The target is a bacterial DUF2018 domain-containing protein: MYNLFEDEDDIFQGSPKSKFLDIVFNANRDLVHAELERVMNRMAVLELLMQEHYGEEGIDRVIKSALFERADEVEFMTKNLYIESVGNVLTQNE

The starting design is a 75-residue minibinder: SVRREVRELKRAIEAARREIMRAVPEEQQRVAREQLERLERMARRIERRADDPDAARRLRKARILLSLVESLADN

Predicted complex (target, then binder):
């Protein structure tokens, strides 16, 4: 069984996304479950709020526009969110 | 030793905080600041339990998270 924390090369390699995915596919299922639930609940709340402002069909258009016109900001925010999720999973037992 | 590694970790956390303040626009720093605070709590817990057989594992977790936070100041 792969131990996420016993390979010294894992300490200093990989992007936030790749480290999060390593954790998702190799860590204890219960630790990952709580974080995925948190992310889904947060996204559900954001979706409901955006529907109130843009309507259901307007959301997809606004997201598409942002992914194109604000790609660097989205990439940076995505990095941050992966780091937050790694932090949440790494500290759940504490 | 674990205590030496905790001192090094604390210094690295502070250095990362300075780099985040320098390299990341203030309005984009929220998550990084939250993770730096988390790292400080992790370091304090490891220090309190430095003789615990799991201390080395906790240090590795903190170093993983710190390296990710440091990556926010790159490029």
């Amino acid at each position: 069984m792969y131990n996420l924390f016993e390979d010294e090369d894992d300490i200093f390699q990989g992007s936030p996304k790749s480290k999060f995915l390593d954790i998702v596919f190799n860590a204890n299922r219960d630790l990952v479950h709580a974080e995925l639930e948190r992310v889904m609940n947060r996204m559900a709340v954001l979706e409901l709020l955006m529907q109130e402002h843009y309507g259901e069909e307007g959301i997809d258009r606004v997201i598409k526009s942002a992914l194109f016109e604000r790609a660097d900001e989205v990439e940076f925010m995505t990095k941050n969110l992966y780091i937050e999720s790694v932090g949440n999973v790494l500290t759940q037992n504490e | 030793s674990v205590r030496r590694e905790v001192r090094e970790l604390k210094r690295a956390i502070e250095a990362a905080r300075r780099e985040i303040m320098r390299a990341v626009p203030e309005e984009q720093q929220r998550v990084a600041r939250e993770q730096l605070e988390r790292l400080e709590r992790m370091a304090r817990r490891i220090e309190r339990r430095a003789d615990d057989p799991d201390a080395a594992r906790r240090l590795r977790k903190a170093r993983i998270l710190l390296s990710l936070v440091e990556s926010l100041a790159d490029n």

The site lies mainly along one target helix, where nonpolar Phe76, Ile83, Val86 and Leu90 sit among Asn80, Glu84, Gly87, Asn88 and Thr91. Target Pro16 and Lys19 border it from another helix, and target Glu94 lies just beyond its end. The binder faces this surface with its second and third helices. All structures and outcomes here are computed rather than measured, with each effect judged by comparing predicted interfaces. Each design is made from the best one so far, called the parent, and its substitutions carry forward only if it becomes the new parent.

The first design changes binder Arg4 to Glu, Arg38 to Glu and Ile64 to Arg. Arg4, in the first helix, has no steady contact. Arg38, in the second, lies against target Gly87 and Thr91 and hydrogen bonds to Asn88 and the Gly87 backbone, while Ile64, in the third, rests on target Lys19. The design is expected to be a much weaker binder and cannot be placed reliably on the target. An acid near target Glu84 and a positive charge near target Lys19 could both be repelled, but their effects cannot be separated.

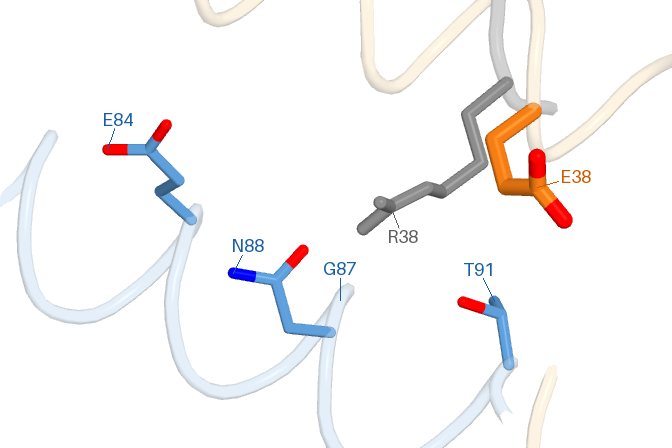
Binder Arg38 to Glu, with the old side chain in gray, the new one in orange, and target Glu84, Gly87, Asn88 and Thr91 in blue. Dashes in these pictures mark polar contacts in a single prediction; some don't hold up in repeat predictions, and the text doesn't count them.

Ser71 to Leu enlarges a third-helix residue that only grazes target Pro16 and Ile83. A weaker binder is expected. Leu71 reaches target Gly14, and binder Lys61 gains a hydrogen bond to the backbone of target Leu90. These gains do not explain the decline, though leucine may be too bulky for this spot.

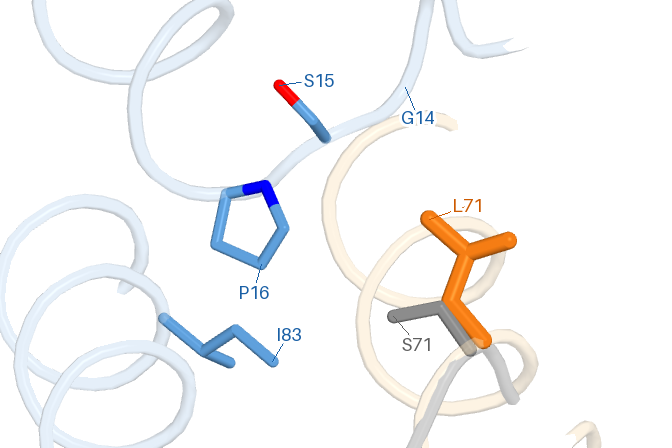
Binder Ser71 to Leu beside target Gly14, Ser15, Pro16 and Ile83.

One turn earlier on the same helix, Ser67 to Val replaces a residue with no consistent target contact. Predicted binding is about the same, and the parent stays. Val67 brushes target Ile11, and binder Ser71 gains a backbone hydrogen bond with target Lys79. The valine probably buries too little surface to matter.

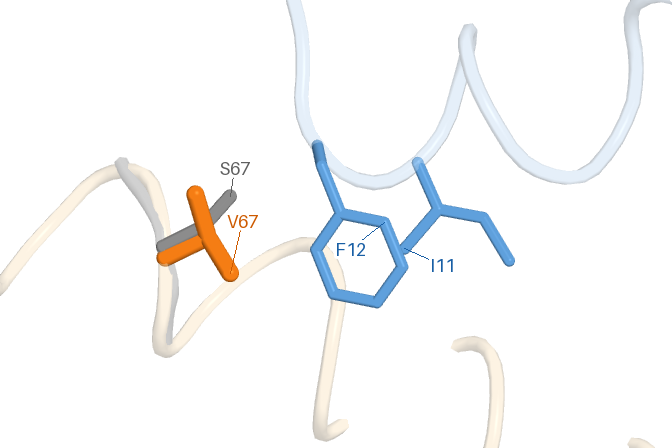
Binder Ser67 to Val with target Ile11 and Phe12.

Another design combines Val31 to Ile, Arg38 to Gly and Leu72 to Phe. In the parent, Val31 on the second helix touches target Asn80, Arg38 bonds to target Gly87 and Asn88, and Leu72 on the third helix covers target Phe76, Asn80 and Ile83. It is expected to be a comparable binder and is not kept. Ile31 adds target Phe76 and Met77, Phe72 adds target Lys79, and binder Gln35 hydrogen bonds to target Asn80. Gly38 has no steady contact, and binder Met42 leaves target Thr91. Gains at one end of the site may offset losses at the other.

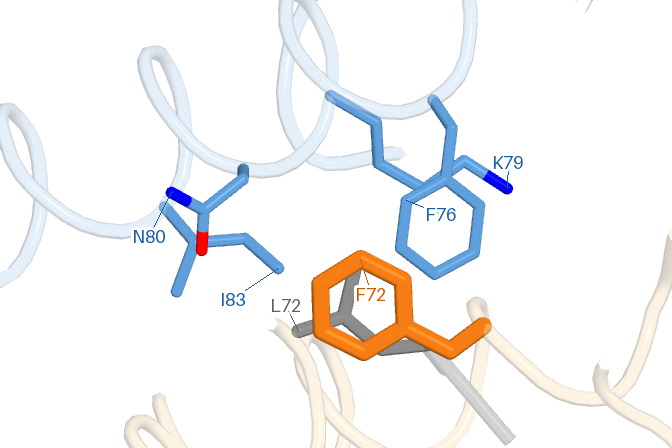
Binder Leu72 to Phe among target Phe76, Lys79, Asn80 and Ile83.

Arg38 to Tyr, Met42 to Thr and Leu72 to Asp alter both ends of the interface, since Arg38 and Met42 meet target Thr91 while Leu72 lies between target Phe76 and Ile83. This is expected to be a much weaker binder, with no dependable model of the complex. Aspartate at 72 is a plausible cause, because burying a charge against nonpolar side chains costs it its water, but the other substitutions may contribute.

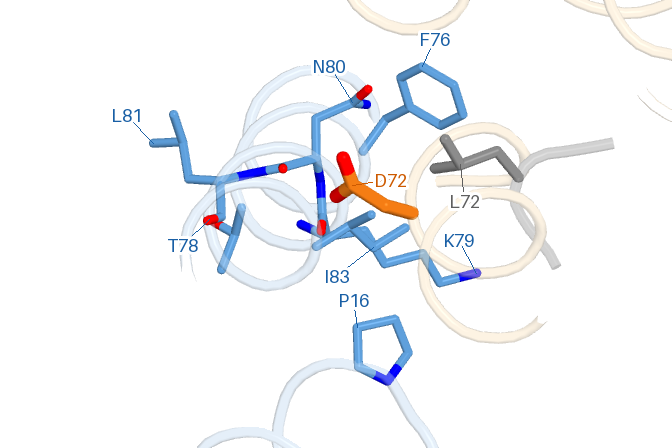
Binder Leu72 to Asp, laid onto the parent's pose, with target residues including Phe76, Lys79, Asn80 and Ile83.

The next design changes Arg45 to Leu, Arg60 to Lys and Arg63 to Tyr. Arg45, in the second helix, forms a salt bridge with target Glu94, while the other two, in the third, make no lasting contact. The expected strength is essentially unchanged, so the parent remains. Leu45 rests against target Glu94, binder Lys61 bonds to the backbone of target Leu90, and positions 60 and 63 stay uninvolved. The salt bridge from 45 appears dispensable in this combination.

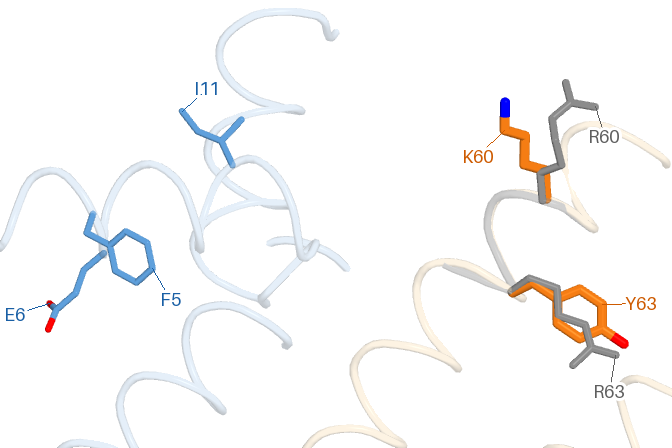
Binder Arg60 to Lys and Arg63 to Tyr, with target Phe5, Glu6 and Ile11.

Arg38 to Glu now comes with Ile64 to Leu and Leu68 to Val. Arg38 bonds to target Gly87 and Asn88, Ile64 touches target Lys19, and Leu68, in the third helix, nestles among target Pro16, Lys19, Ile83 and Val86. A much weaker binder is expected, and its position on the target is uncertain. Valine may be too short to fill the space at 68, and glutamate at 38 is again suspect, though neither is tested alone.

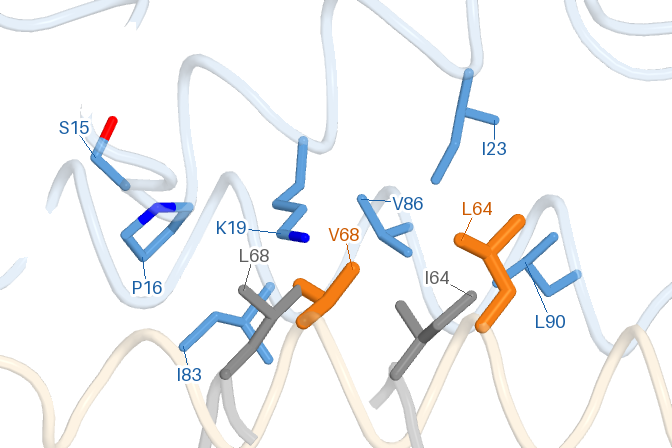
Binder Leu68 to Val and Ile64 to Leu, with target residues including Pro16, Lys19, Ile83, Val86 and Leu90.

Val31 to Glu puts a longer, charged side chain where valine touches target Asn80. The design is expected to be a stronger binder and becomes the parent. Glu31 lies against target Met77 as well as Asn80. Further along, binder Gln35 settles on target Ile83 and Glu84, and binder Arg38 trades its contact with target Thr91 for a hydrogen bond to the Glu84 backbone. Glu31 forms no salt bridge, so the benefit may come from its reach and a better seating of the second helix.

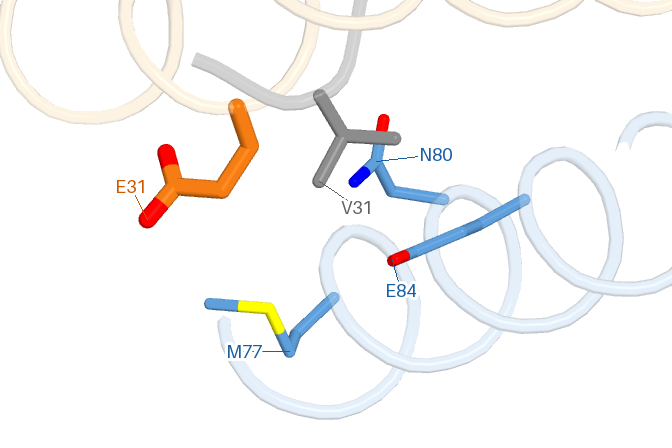
Binder Val31 to Glu with target Met77, Asn80 and Glu84.

Gln35 to Tyr changes the second-helix residue that now rests on target Ile83 and Glu84. The prediction is a much weaker binder, without a trustworthy bound arrangement. This single substitution shows that position 35 is sensitive, probably because a rigid aromatic ring cannot fit where a slender, flexible chain does.

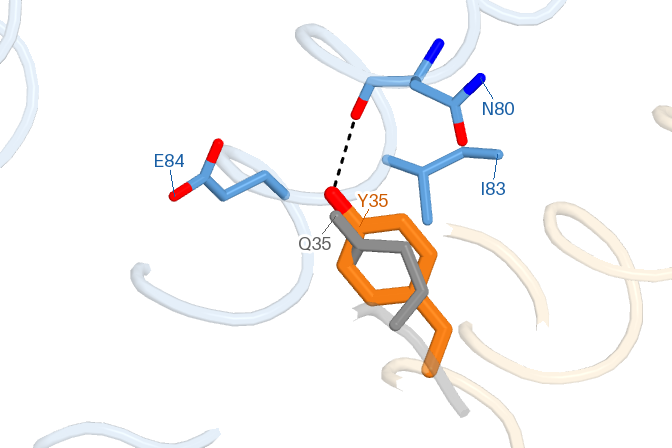
Binder Gln35 to Tyr beside target Asn80, Ile83 and Glu84.

Glu31 to Asp, Leu68 to Ile and Leu72 to Tyr are made together. Glu31 touches target Met77 and Asn80, Leu68 sits between the two target helices, and Leu72 meets target Phe76, Lys79 and Ile83. This too is expected to be a much weaker binder. Asp31 loses target Met77, Ile68 keeps the same neighbours, and Tyr72 hydrogen bonds to target Asn80 but leaves Lys79. Binder Gln35 and Arg38 lose contacts with target Glu84, and binder Lys61 loses its bond to target Leu90. The altered shapes may together unsettle both binder helices.

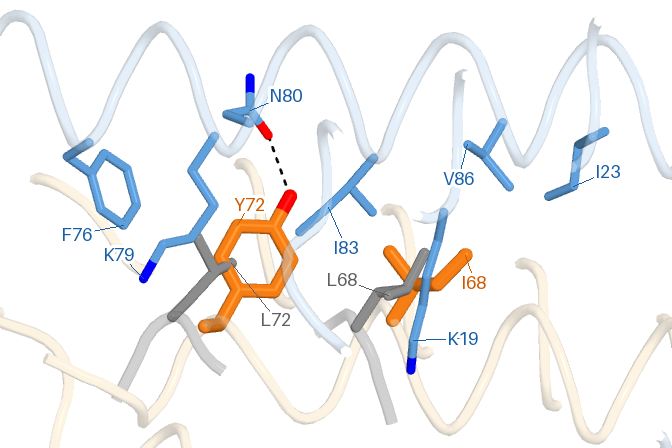
Binder Leu68 to Ile and Leu72 to Tyr, with target residues including Lys19, Phe76, Asn80, Ile83 and Val86.

Gln35 to Arg is combined with Arg57 to Gln and Ser71 to Thr. Gln35 lies on target Ile83 and Glu84, Arg57 in the third helix has no steady partner, and Ser71 skims target Pro16 and Lys79. A stronger binder is expected, and all three substitutions pass into the new parent. Arg35 rests on target Asn80 and Ile83, hydrogen bonds to Asn80 and forms a salt bridge with Glu84. Gln57 and Thr71 behave like their predecessors, while binder Lys61 loses a salt bridge with target Glu94. Arginine's flexible stem and charged tip seem well suited to position 35, although its share of the gain is not isolated.

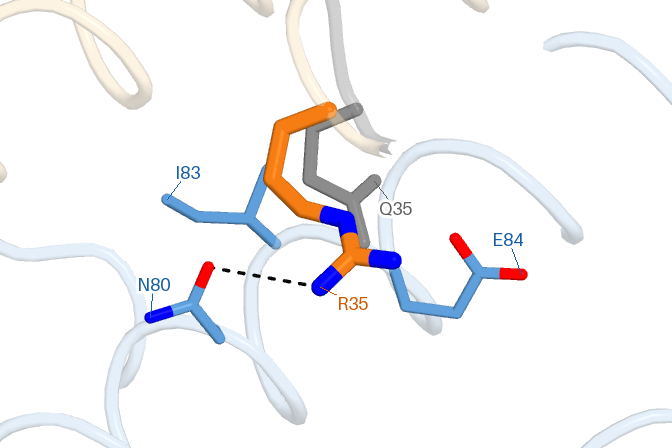
Binder Gln35 to Arg with target Asn80, Ile83 and Glu84.

Arg60 to Glu, Ser67 to Arg and Glu70 to Arg redistribute charge along the third helix. Ser67 lightly touches target Phe12, and the others have no regular contact. The result is expected to be a stronger binder and takes over as parent. None of the new side chains engages the target steadily, but binder Lys61 regains its salt bridge with target Glu94. Direct contacts explain little here, and longer-range electrostatics or a small shift of the helix may be responsible.

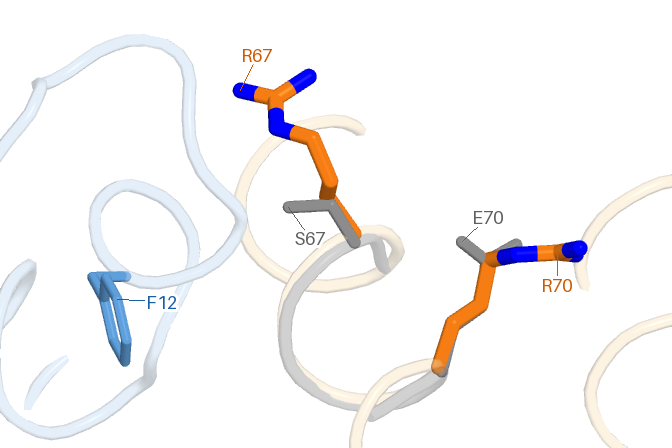
Binder Ser67 to Arg and Glu70 to Arg, with target Phe12.

The next design changes Val24 to Ala, Glu31 to Lys and Thr71 to Ser. Val24, in a loop, touches target Phe76, Glu31 lies on target Met77 and Asn80, and Thr71 has a backbone hydrogen bond with target Lys79. It is predicted to be a much weaker binder. Ala24 and Ser71 preserve their contacts, and Lys31 still meets Met77 and Asn80, but it comes close to target Arg42. Binder Glu27 also approaches target Glu73, and binder Arg38 loses a salt bridge with target Glu84. Repulsion between like charges may outweigh new contacts made by binder Pro25 and Gln28.

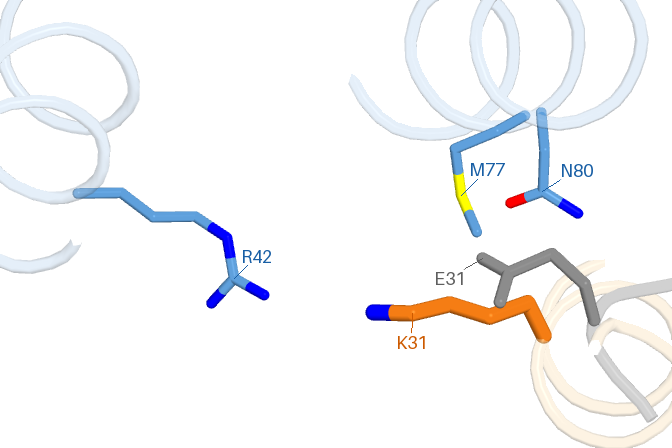
Binder Glu31 to Lys with target Arg42, Met77 and Asn80.

Leu65 to Asn, Leu68 to Trp and Asn75 to Phe alter the third helix and the binder's tail. Leu65 covers target Val86, Gly87 and Leu90, Leu68 fits among target Pro16, Lys19, Ile83 and Val86, and Asn75 just reaches target Phe76. A much weaker binder is expected, and no convincing complex emerges. Asparagine is probably too polar for the patch at 65 and tryptophan too large at 68, though the blame cannot be divided.

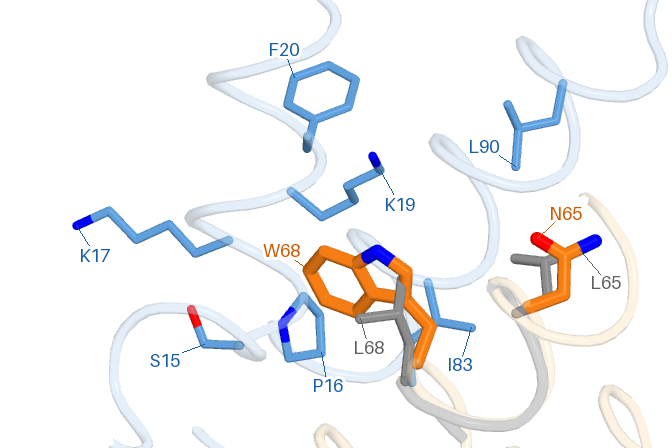
Binder Leu68 to Trp and Leu65 to Asn, laid onto the parent's pose, with target residues including Pro16, Lys19, Ile83 and Leu90.

Leu72 to Glu changes only the side chain lying against target Phe76, Lys79, Asn80 and Ile83. The design is expected to be a much weaker binder, with no reliable placement on the target. Despite the nearby lysine, this patch seems to need nonpolar cover, which agrees with the earlier design carrying aspartate here.

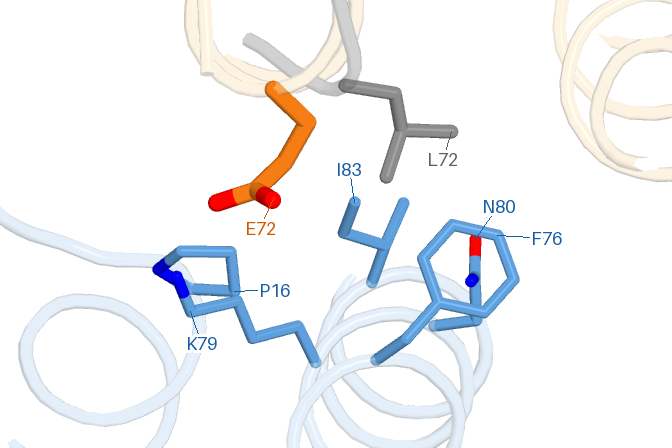
Binder Leu72 to Glu among target Pro16, Phe76, Lys79, Asn80 and Ile83.

Arg35 to Gln and Thr71 to Ser restore two starting residues, alongside Leu72 to Phe. Arg35 links target Asn80, Ile83 and Glu84, Thr71 bonds with target Lys79, and Leu72 covers the patch around target Phe76. The expectation is a much weaker binder. Ser71 and Phe72 keep the same partners, and Gln35 still hydrogen bonds to Asn80. However, target Glu84 loses its salt bridges with binder positions 35 and 38, target Glu94 switches from binder Lys61 to Arg45, and binder Leu65 leaves target Val86. Since Phe72 is tolerated in an earlier combination, the lost charge pairing is the likelier explanation.

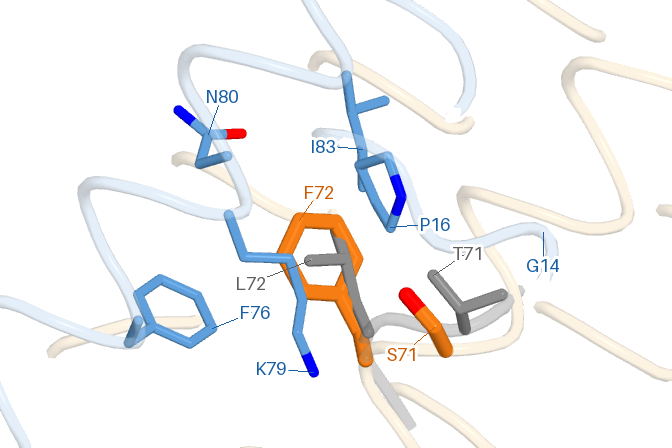
Binder Leu72 to Phe and Thr71 to Ser, with target residues including Pro16, Phe76, Lys79 and Ile83.

Lys61 to Glu, Leu68 to Ile and Thr71 to Tyr all fall on the third helix. Lys61 lies on target Leu90, bonds to its backbone and pairs with target Glu94, Leu68 sits between the target helices, and Thr71 bonds with target Lys79. This is expected to be a much weaker binder, and how it would sit is unclear. Glu61 could repel target Glu94, isoleucine branches differently from leucine, and tyrosine may crowd position 71, so several causes are possible.

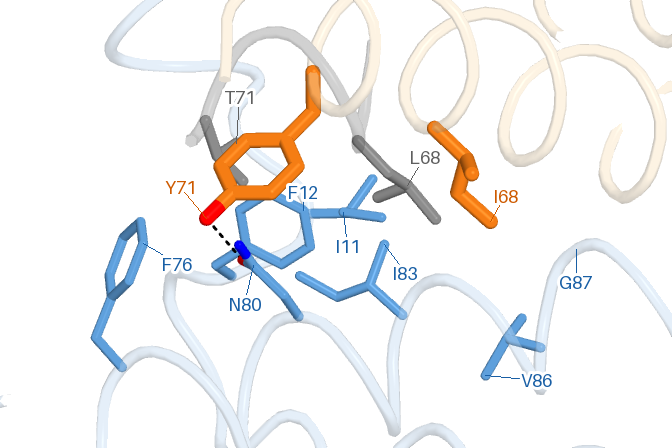
Binder Leu68 to Ile and Thr71 to Tyr, with target residues including Ile11, Phe12, Phe76, Ile83 and Val86.

Another design changes Glu31 to Asp, Arg38 to Tyr and Val69 to Ala. Glu31 touches target Met77 and Asn80, Arg38 engages target Glu84, Gly87 and Asn88, and Val69 in the third helix grazes target Ile83. A weaker binder is expected. Asp31 still reaches Met77 and has a backbone hydrogen bond with Asn80, while Ala69 remains marginal. Tyr38 hydrogen bonds to target Thr91 and the Gly87 backbone, but neither it nor binder Arg35 forms a salt bridge with Glu84. The new bonds apparently do not make up for that loss.

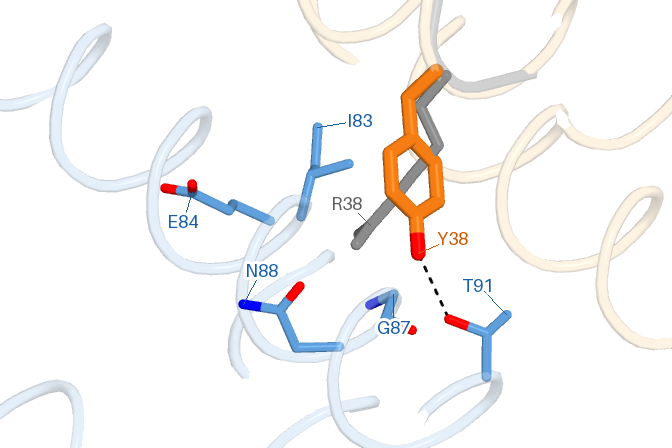
Binder Arg38 to Tyr with target Ile83, Glu84, Gly87, Asn88 and Thr91.

Ala32 to Glu comes with Thr71 to Asn and Leu72 to Ile. Ala32, in the second helix, skims target Phe76 and Asn80, Thr71 bonds with target Lys79, and Leu72 spans target Phe76, Lys79, Asn80 and Ile83. The design is predicted to be a much weaker binder. Glu32 hydrogen bonds to Asn80, Asn71 trades the Lys79 bond for contact with target Pro16, and Ile72 keeps only Phe76 and Ile83. Binder Glu31 leaves target Met77, and binder Arg38 loses target Gly87 and the Glu84 backbone. Added bulk at 32 and new shapes at 71 and 72 may displace the binder.

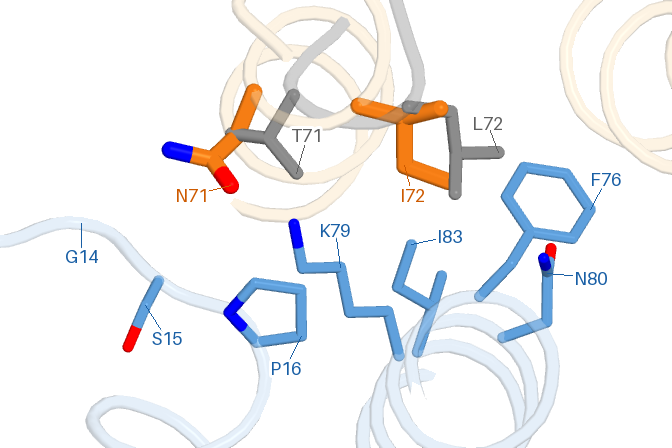
Binder Leu72 to Ile and Thr71 to Asn, with target residues including Pro16, Phe76, Lys79, Asn80 and Ile83.

The best design overall carries Val31 to Glu, Gln35 to Arg, Arg57 to Gln, Arg60 to Glu, Ser67 to Arg, Glu70 to Arg and Ser71 to Thr. It is expected to be a much stronger binder than the starting design, and its interface is modelled with confidence.

Its sequence is: SVRREVRELKRAIEAARREIMRAVPEEQQREARERLERLERMARRIERRADDPDAAQRLEKARILLRLVRTLADN

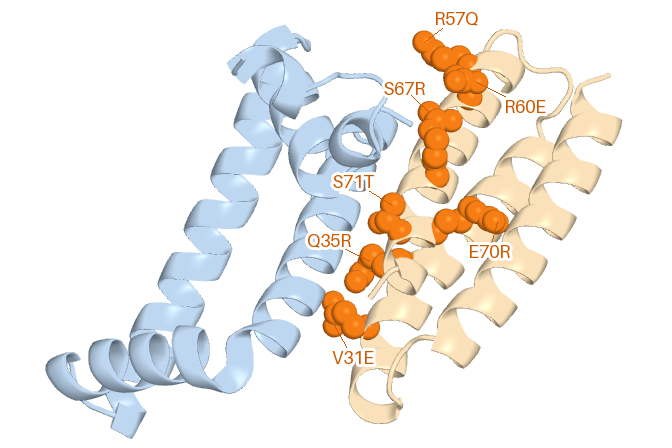
The whole final complex, with the target in pale blue, the binder in pale orange and the side chains that differ from the start as orange spheres.

The predictions favor a binder with a nonpolar strip on one helix and long, charged side chains on the other. On the third helix, Leu65 covers target Val86, Gly87 and Leu90, Leu68 fits among target Pro16, Lys19, Ile83 and Val86, and Leu72 covers the patch around target Phe76. They are flanked by Lys61, paired with target Glu94, and by a small residue such as threonine at 71. On the second helix, the preference is for glutamate at 31, reaching target Met77 and Asn80, and for arginines at 35 and 38, which pair with target Glu84 and hydrogen bond to target Asn80 and Asn88 respectively. Binder positions 57, 60, 63, 67 and 70 leave room for variation, and surface charge there may help indirectly.

Single substitutions argue against an acid at binder position 72, tyrosine at 35 and leucine's bulk at 71. Less directly, the combined designs argue against replacing Leu68, making 65 polar, placing acids at 38 or 61, or using lysine or aspartate at 31. The predictions favor preserving the leucine strip and the charge pairs around target Glu84 over adding hydrogen bonds at their expense.